Biochemist: How does an antibody grip a patch of mostly nonpolar helical side chains, with few polar groups to pair with? That is the problem on this biotin carboxylase N-terminal domain-containing protein from Bacillota.

The target sequence is: MIHKLFVANRGEIALRILRTCREMGITCVIGYSKADKESLPVLLADEAVCIGDSLASDSYLNAGSIIQAACLCGCDAIHPGFGFLSENAEFARMVEACGLVFVGPRWQV

The starting antibody Fv is: VH: EVQLVESGAEVKKPGSSVKVSCKASGGTFRSYGLTWVRQAPGQGLEWVGGFFVFFGTANYAQKFQGRVTITADESTSTAYMELTSLTSEDTAVYYCARLFSSSDKNENPWGQGTLVTVSS VL: DIQLTQSPSSLSASVGDRVTITCQASQDVTIRFNWYQQKPGKAPNLLIYDTSNLLTGVPSRFRGSGSGTDFTFTISSLQPEDIATYYCQQISLTSRTFGQGTRLEIK

In silico complex, binder last:
């Protein structure tokens, strides 16, 4: 059972995941780039953590930064949303190797 | 269950180095986030550094930057903390611990502590 | 670098008393805030994680609360086995610092 979920996405995708977490009673941590600090998901989140600089390669595509932030936050799962690392099999494998549940399109299919 | 067993007590001279080991069992060592904490006699807890085994990445407290190195050997499930240029101020018990996850509600694994005494 | 200041540094209380320890951070805590209990000669034990959650097996007389820079630890009715030193801890992306500790004794 997932107790605390790290979301590695932004915008409407992050908002939908946040809403679902609240409906399910799951604590949701929003991981965001510097450019998204004032975005609605971050302002509405239970917890939010900056995972890197404004470029996606420095943030939403940085597997190491995402996974280490999730571990530090005490999360037991990561949801990458859609796009970015959501369909990256190596990322899913790294998440699981670090003892976390991968929640994404592969899991939904 | 996860267990952490540390190396034995050490007596060191000023200016030397010490390397404390922390052997893990009962879990998947590669997945560990590790924390090193020390406690001087009669003093509080002081964070030394953290380490993620899978990534091989370390973060050190500013006070210890440049004097501490944290490493791990996956083949032996053992982490190491090496502190150089020792002074009497480094006399302390050194603990290793696993970073607590929300899914680990039943366990908070710490090593038993390693006393390091620095004296001339 | 986030500094944590606990108040008081030490206190004595009677069995049955309500005990309150506060912890103030030099800046907003960004990730996690925990409370530990340490008895003499032993490694610290985690009591409360993520501000207010009790670790399994921790008695319900222990409570944590707070946000931002101000955090509080309470024992609702002090018991003899609660004699210990208590530490707050914050975790951020770059550091994991502890408060200086609060020594709790029974009168």

Structural biologist: Structures and binding changes alike are a model's predictions for each variant, not measurements. Numbering runs sequentially along each chain, and residues without a chain label are the target's. Each variant is built on the best design so far, the incumbent, and compared with it.

Biochemist: What is your verdict on heavy-chain Ser101 to Arg with light-chain Ile31 to Leu?

Structural biologist: Favourable; predicted binding rises, and both substitutions stay. The CDR-H3 arginine only grazes Gly74, Cys98 and Gly99, while the CDR-L1 leucine covers Val49, Leu72 and Cys73 as isoleucine does. These contacts leave the gain unexplained.

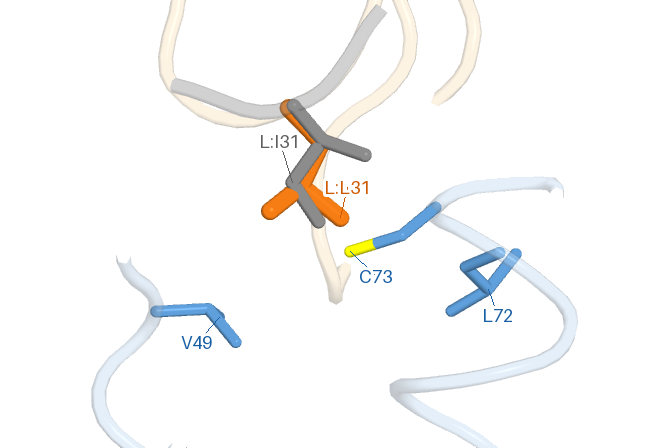
Light-chain Ile31 to Leu, with the old side chain gray, the new one orange and target Val49, Leu72 and Cys73 blue. Dashes in these pictures mark polar contacts in a single prediction; the description keeps to bonds found in a majority of the models.

Biochemist: How do you rate heavy-chain Phe54 to Tyr, Phe55 to Leu and Asn108 to Asp?

Structural biologist: Beneficial, most likely, and all three carry forward. In CDR-H2, tyrosine keeps a ring against Met94, Ala97 and Cys98. Leucine retains Ile67, Gln68 and Cys98 but gives up Gly64 and Met94. Heavy-chain position 108 has no lasting contact either way. No single substitution can take the credit.

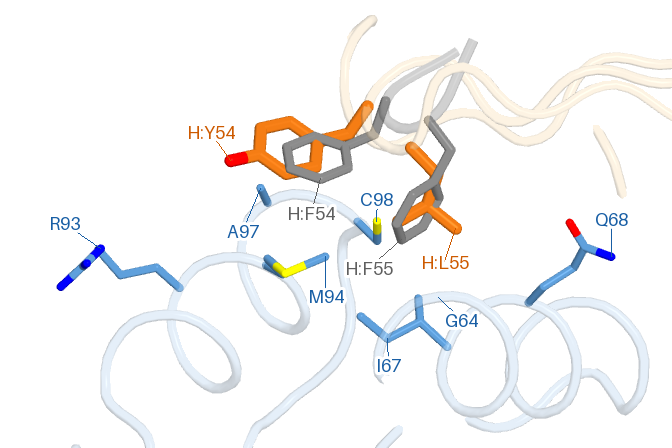
Heavy-chain Phe54 to Tyr and Phe55 to Leu near Ile67, Gln68, Met94 and Cys98.

Biochemist: Which label fits heavy-chain Tyr54 to Phe with Lys105 to Gly?

Structural biologist: Strongly detrimental in the model. The ring keeps its partners, while glycine removes a CDR-H3 contact with His3 and may loosen that loop.

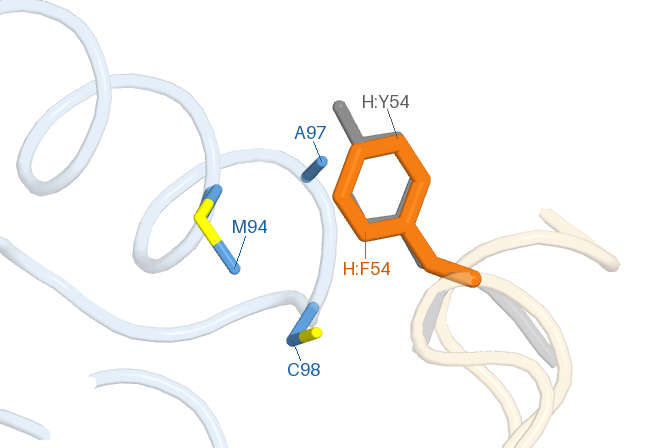
Heavy-chain Tyr54 to Phe beside Met94, Ala97 and Cys98.

Biochemist: Good or bad: heavy-chain Tyr54 to Asp with light-chain Leu31 to Phe?

Structural biologist: Very bad, as predicted binding goes. Aspartate keeps only Ala97, and a small charged group probably covers this nonpolar patch poorly. Phenylalanine adds Ala69, but heavy-chain Arg101 loses a hydrogen bond it makes in the incumbent to the Cys98 backbone.

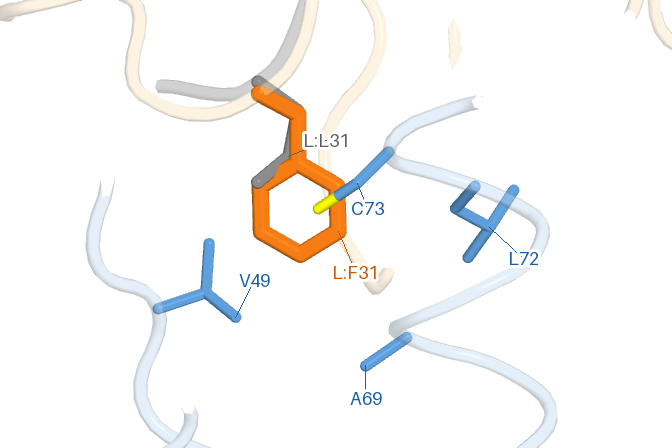
Light-chain Leu31 to Phe among Val49, Ala69, Leu72 and Cys73.

Biochemist: Is heavy-chain Tyr54 to Asp and Leu55 to Tyr, plus light-chain Asp50 to Glu, worth pursuing?

Structural biologist: No, it is predicted to bind far worse, with no reliable placement. The substitutions alter the CDR-H2 packing and a CDR-L2 salt bridge to Lys4, but the new contacts cannot be read.

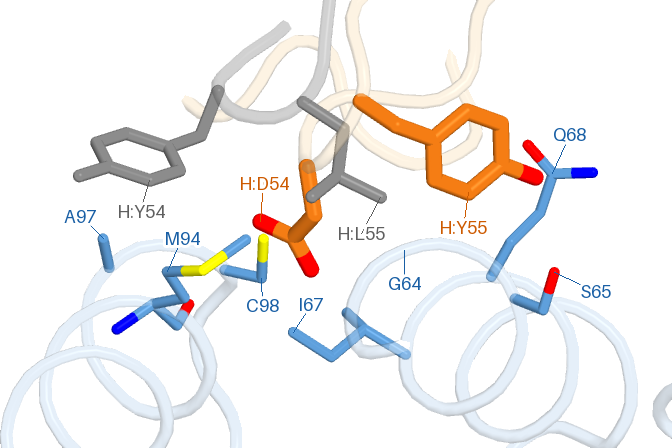
Heavy-chain Tyr54 to Asp and Leu55 to Tyr, overlaid on the earlier pose near Ile67, Gln68 and Met94.

Biochemist: Your verdict on heavy-chain Leu99 to Asp with Arg101 to Glu?

Structural biologist: Unfavourable; computed binding falls steeply and the pose is uncertain. The CDR-H3 leucine rests on Cys71 and Leu72, and arginine donates hydrogen bonds to the Cys98 and Gly99 backbone. Carboxylates seem unsuited to either job.

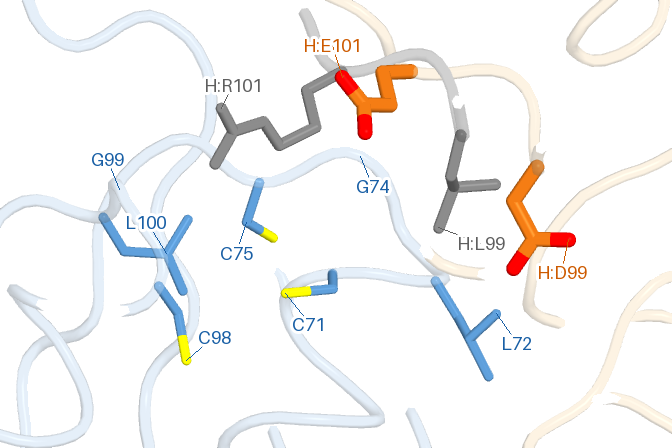
Heavy-chain Leu99 to Asp and Arg101 to Glu near Cys71, Leu72, Cys98 and Gly99.

Biochemist: Rate heavy-chain Tyr54 to Leu and Leu99 to Gln, with light-chain Leu31 to Phe.

Structural biologist: Very harmful, most likely. Leucine keeps the ring's partners, glutamine hydrogen-bonds to the Cys71 backbone, and phenylalanine again reaches Ala69. Yet heavy-chain Arg101 loses both backbone bonds, so the local additions may cost the fit elsewhere.

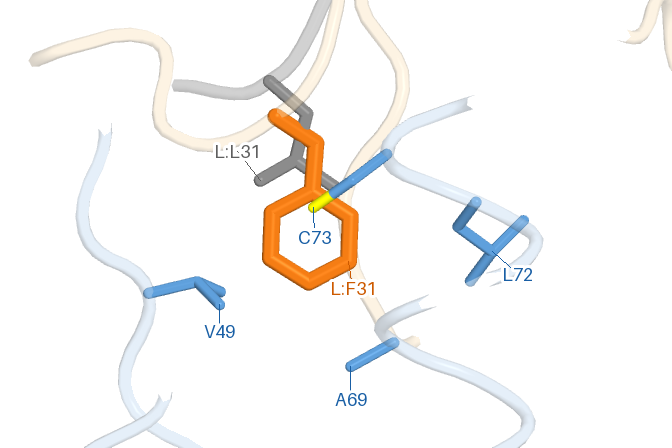
Light-chain Leu31 to Phe against Val49, Ala69, Leu72 and Cys73.

Biochemist: And the label for light-chain Leu31 to Tyr with Ile91 to Lys?

Structural biologist: Detrimental, by a wide predicted margin. The antibody shifts, and tyrosine meets Glu47 instead of Val49, Leu72 and Cys73. In CDR-L3, lysine trades packing on Leu72 for a bond to its backbone, probably a poor substitute for nonpolar cover.

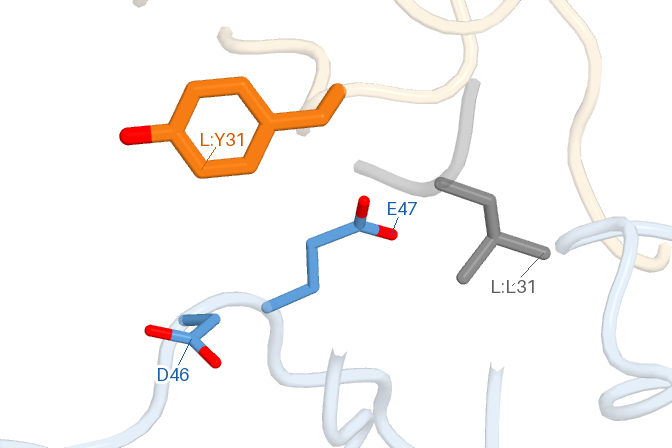
Light-chain Leu31 to Tyr near Asp46 and Glu47, with the old binder overlaid on the new pose.

Biochemist: Is heavy-chain Asn59 to Pro with Lys105 to Arg good or bad?

Structural biologist: Bad; expected binding drops sharply. Arginine turns the His3 contact into a hydrogen bond, and proline loses only a faint touch on Gln68. Proline might distort CDR-H2, but the contacts don't explain the drop.

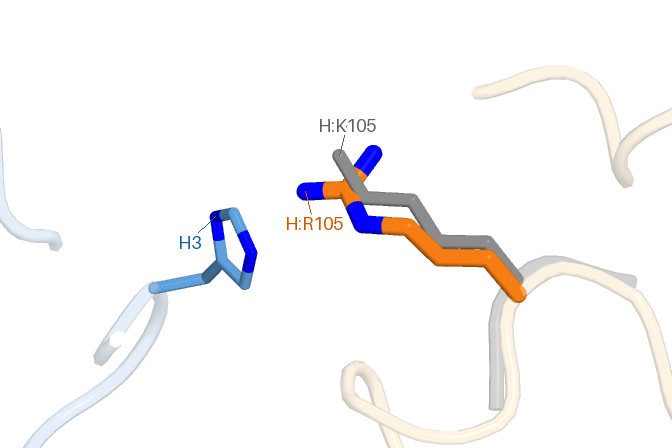
Heavy-chain Lys105 to Arg beside His3.

Biochemist: Would you pursue heavy-chain Arg30 to Lys with Ser102 to Pro?

Structural biologist: Yes, it is predicted to bind better and becomes the incumbent. The CDR-H1 lysine keeps Ala97. Proline replaces serine's hydrogen bonds to Gly74 with packing, perhaps stiffening CDR-H3. Heavy-chain Arg101 gains Cys71 but loses its Gly99 bond, heavy-chain Lys105 leaves His3, and light-chain Arg32 no longer crowds the like-charged Lys4. Neither substitution is isolated.

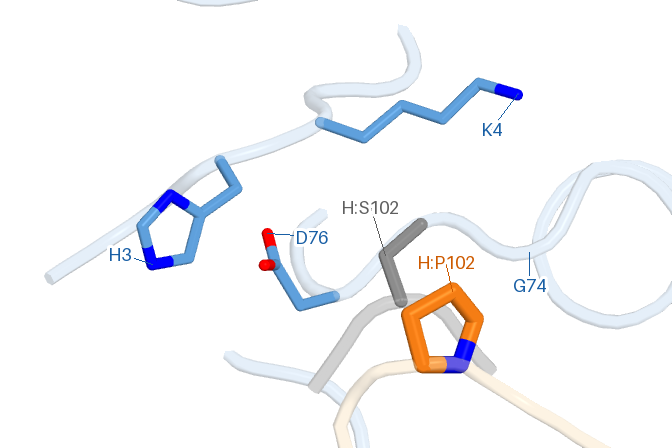
Heavy-chain Ser102 to Pro near Gly74 and Asp76.

Biochemist: What verdict does heavy-chain Ser31 to Arg with Arg101 to Glu get?

Structural biologist: Unfavourable, with a large predicted loss. The new CDR-H1 arginine bonds to the Cys75 backbone, abandoning serine's contact with Cys98. Glutamate merely brushes Cys71 through Gly74, and its carboxylate cannot donate the old hydrogen bond to Cys98.

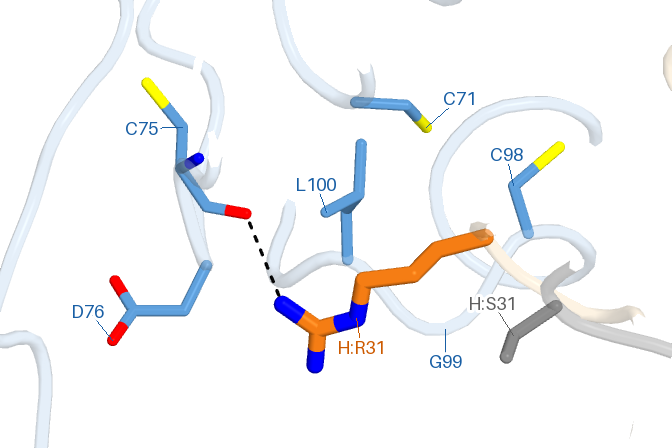
Heavy-chain Ser31 to Arg near Cys75 and Cys98, with the old binder overlaid on the new pose.

Biochemist: How does heavy-chain Leu55 to Phe with light-chain Ile91 to Ser rate?

Structural biologist: Very harmful, in all likelihood. Phenylalanine regains Gly64 and Met94, but serine and light-chain Leu31 both lose Leu72. Thinner cover there may matter, although light-chain Leu93 moves in.

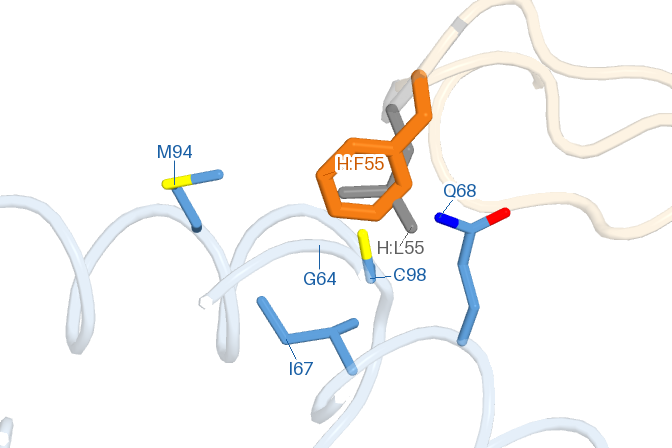
Heavy-chain Leu55 to Phe among Gly64, Ile67, Gln68, Met94 and Cys98.

Biochemist: Choose a label for heavy-chain Ser31 to Phe, Phe52 to Trp and Leu99 to Trp.

Structural biologist: Severely detrimental by prediction, with no trustworthy pose. The originals already touch Cys98, Gln68, Cys71 and Leu72 between them, so three larger side chains may simply not fit.

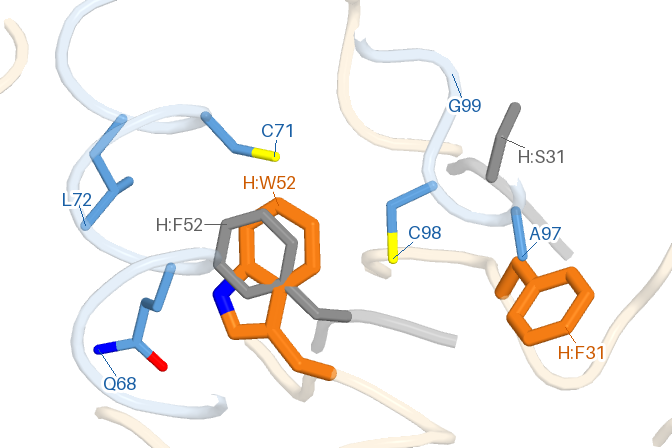
Heavy-chain Ser31 to Phe and Phe52 to Trp near Gln68, Cys71, Leu72 and Cys98.

Biochemist: Good or bad: heavy-chain Leu55 to Tyr with light-chain Ser92 to Ala?

Structural biologist: Very bad in the model, and the antibody docks differently. Tyrosine leaves Ile67, Gln68 and Cys98 for the surface around Leu18, Arg19 and Leu44. Alanine skims Met24 through Ile26, where serine skims Leu72. The hydroxyl may suit the original site poorly.

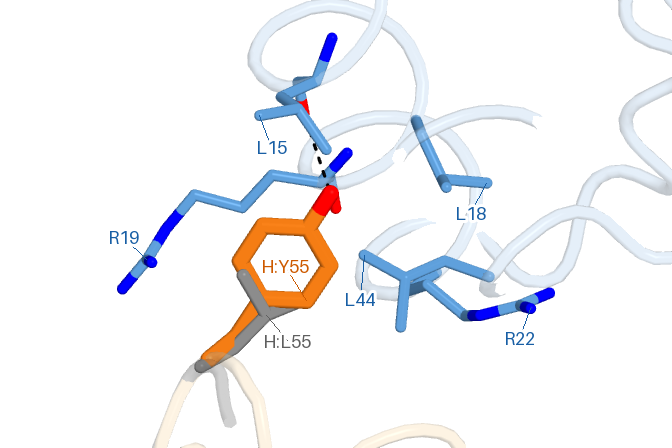
Heavy-chain Leu55 to Tyr near Leu18, Arg19 and Leu44, with the old binder overlaid on the new pose.

Biochemist: Is heavy-chain Arg101 to Leu with light-chain Leu31 to Ile worth pursuing?

Structural biologist: No, its predicted binding is much weaker. Isoleucine keeps the same partners, and the new leucine holds Cys71 but cannot hydrogen-bond to Cys98 through its side chain. That bond is a plausible cause, though isoleucine's branching could also count.

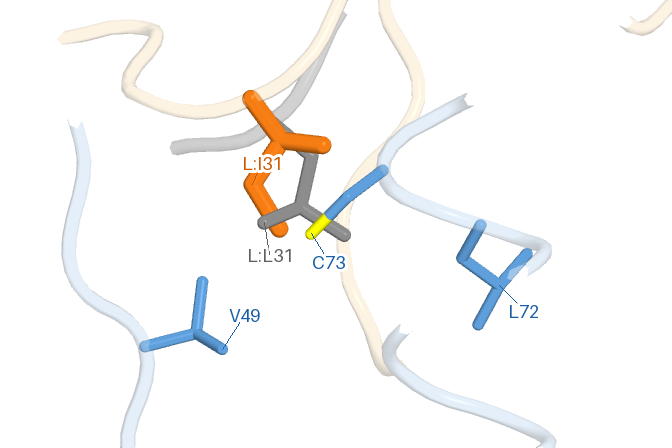
Light-chain Leu31 to Ile against Val49, Leu72 and Cys73.

Biochemist: And your verdict on heavy-chain Tyr54 to Leu with light-chain Ile91 to Val?

Structural biologist: Unfavourable; modelled binding falls a long way. Leucine retains the ring's partners, but the shorter valine hardly reaches Leu72, and heavy-chain Leu55 loses Cys98. Nonpolar character alone seems insufficient without the right reach.

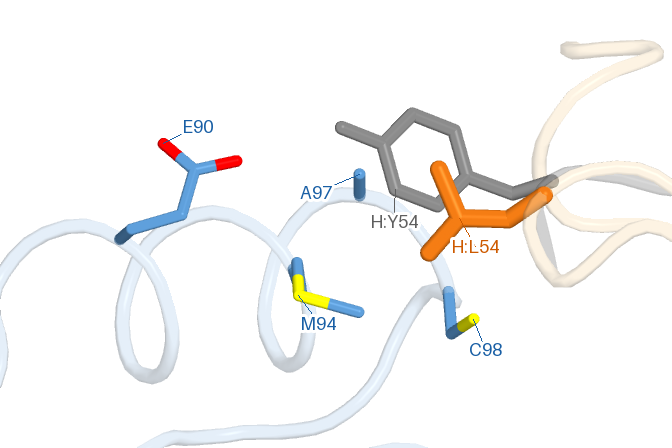
Heavy-chain Tyr54 to Leu beside Met94, Ala97 and Cys98.

Biochemist: Rate heavy-chain Leu55 to Phe with light-chain Arg96 to Ile.

Structural biologist: Probably very harmful. Phenylalanine swaps Gln68 for Met94, and isoleucine loses arginine's slight CDR-L3 contact with Leu72. Heavy-chain Lys30 and Arg101 let go of Ala97 and Cys71. These modest changes don't fully explain the result.

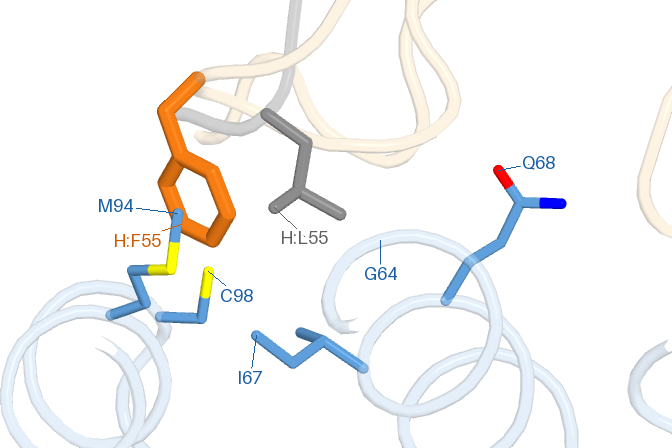
Heavy-chain Leu55 to Phe near Ile67, Gln68, Met94 and Cys98.

Biochemist: Which label suits heavy-chain Asn59 to Gly with light-chain Leu93 to Lys?

Structural biologist: Heavily detrimental, the model predicts, and no dependable pose emerges. Asparagine only brushes Gln68, whereas the CDR-L3 leucine covers Val49 and Ala69, where a charge is probably unwelcome.

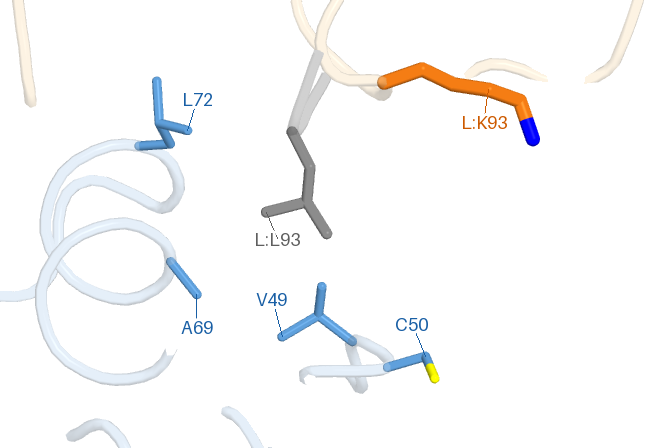
Light-chain Leu93 to Lys, overlaid on the earlier pose near Val49 and Ala69.

Biochemist: Which design comes out best?

Structural biologist: The incumbent, carrying heavy-chain Lys30, Tyr54, Leu55, Arg101, Pro102 and Asp108 with light-chain Leu31. It is predicted to bind far better than the start, with a confidently modelled interface.

Its sequence is: VH: EVQLVESGAEVKKPGSSVKVSCKASGGTFKSYGLTWVRQAPGQGLEWVGGFFVYLGTANYAQKFQGRVTITADESTSTAYMELTSLTSEDTAVYYCARLFRPSDKNEDPWGQGTLVTVSS VL: DIQLTQSPSSLSASVGDRVTITCQASQDVTLRFNWYQQKPGKAPNLLIYDTSNLLTGVPSRFRGSGSGTDFTFTISSLQPEDIATYYCQQISLTSRTFGQGTRLEIK

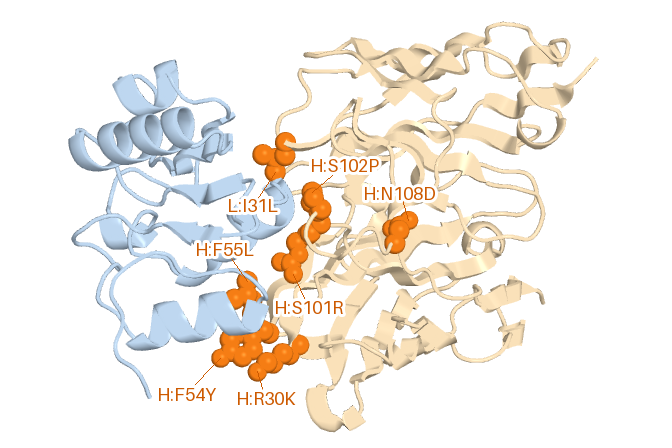
The final complex, with the target pale blue, the binder pale orange and side chains that differ from the start as orange spheres.

Biochemist: So what does this target want?

Structural biologist: The predictions favour closely fitted nonpolar cover. Leu72 is the hub, surrounded by heavy-chain Phe52 and Leu99 and light-chain Leu31 and Ile91, with light-chain Leu93 nearby on Val49 and Ala69. Heavy-chain Tyr54 lays a ring on Met94 and Ala97, Leu55 adds a compact side chain at Ile67, and Pro102 sits on Gly74. Polar anchors are few: heavy-chain Thr57 bonds to Gln68, and heavy-chain Arg101 to the Cys98 backbone.

Since substitutions always come in groups, individual preferences remain inferences. The predictions argue against charge at the nonpolar contacts, extra bulk, shortening light-chain Ile91 and losing the hydrogen-bond donor at heavy-chain position 101.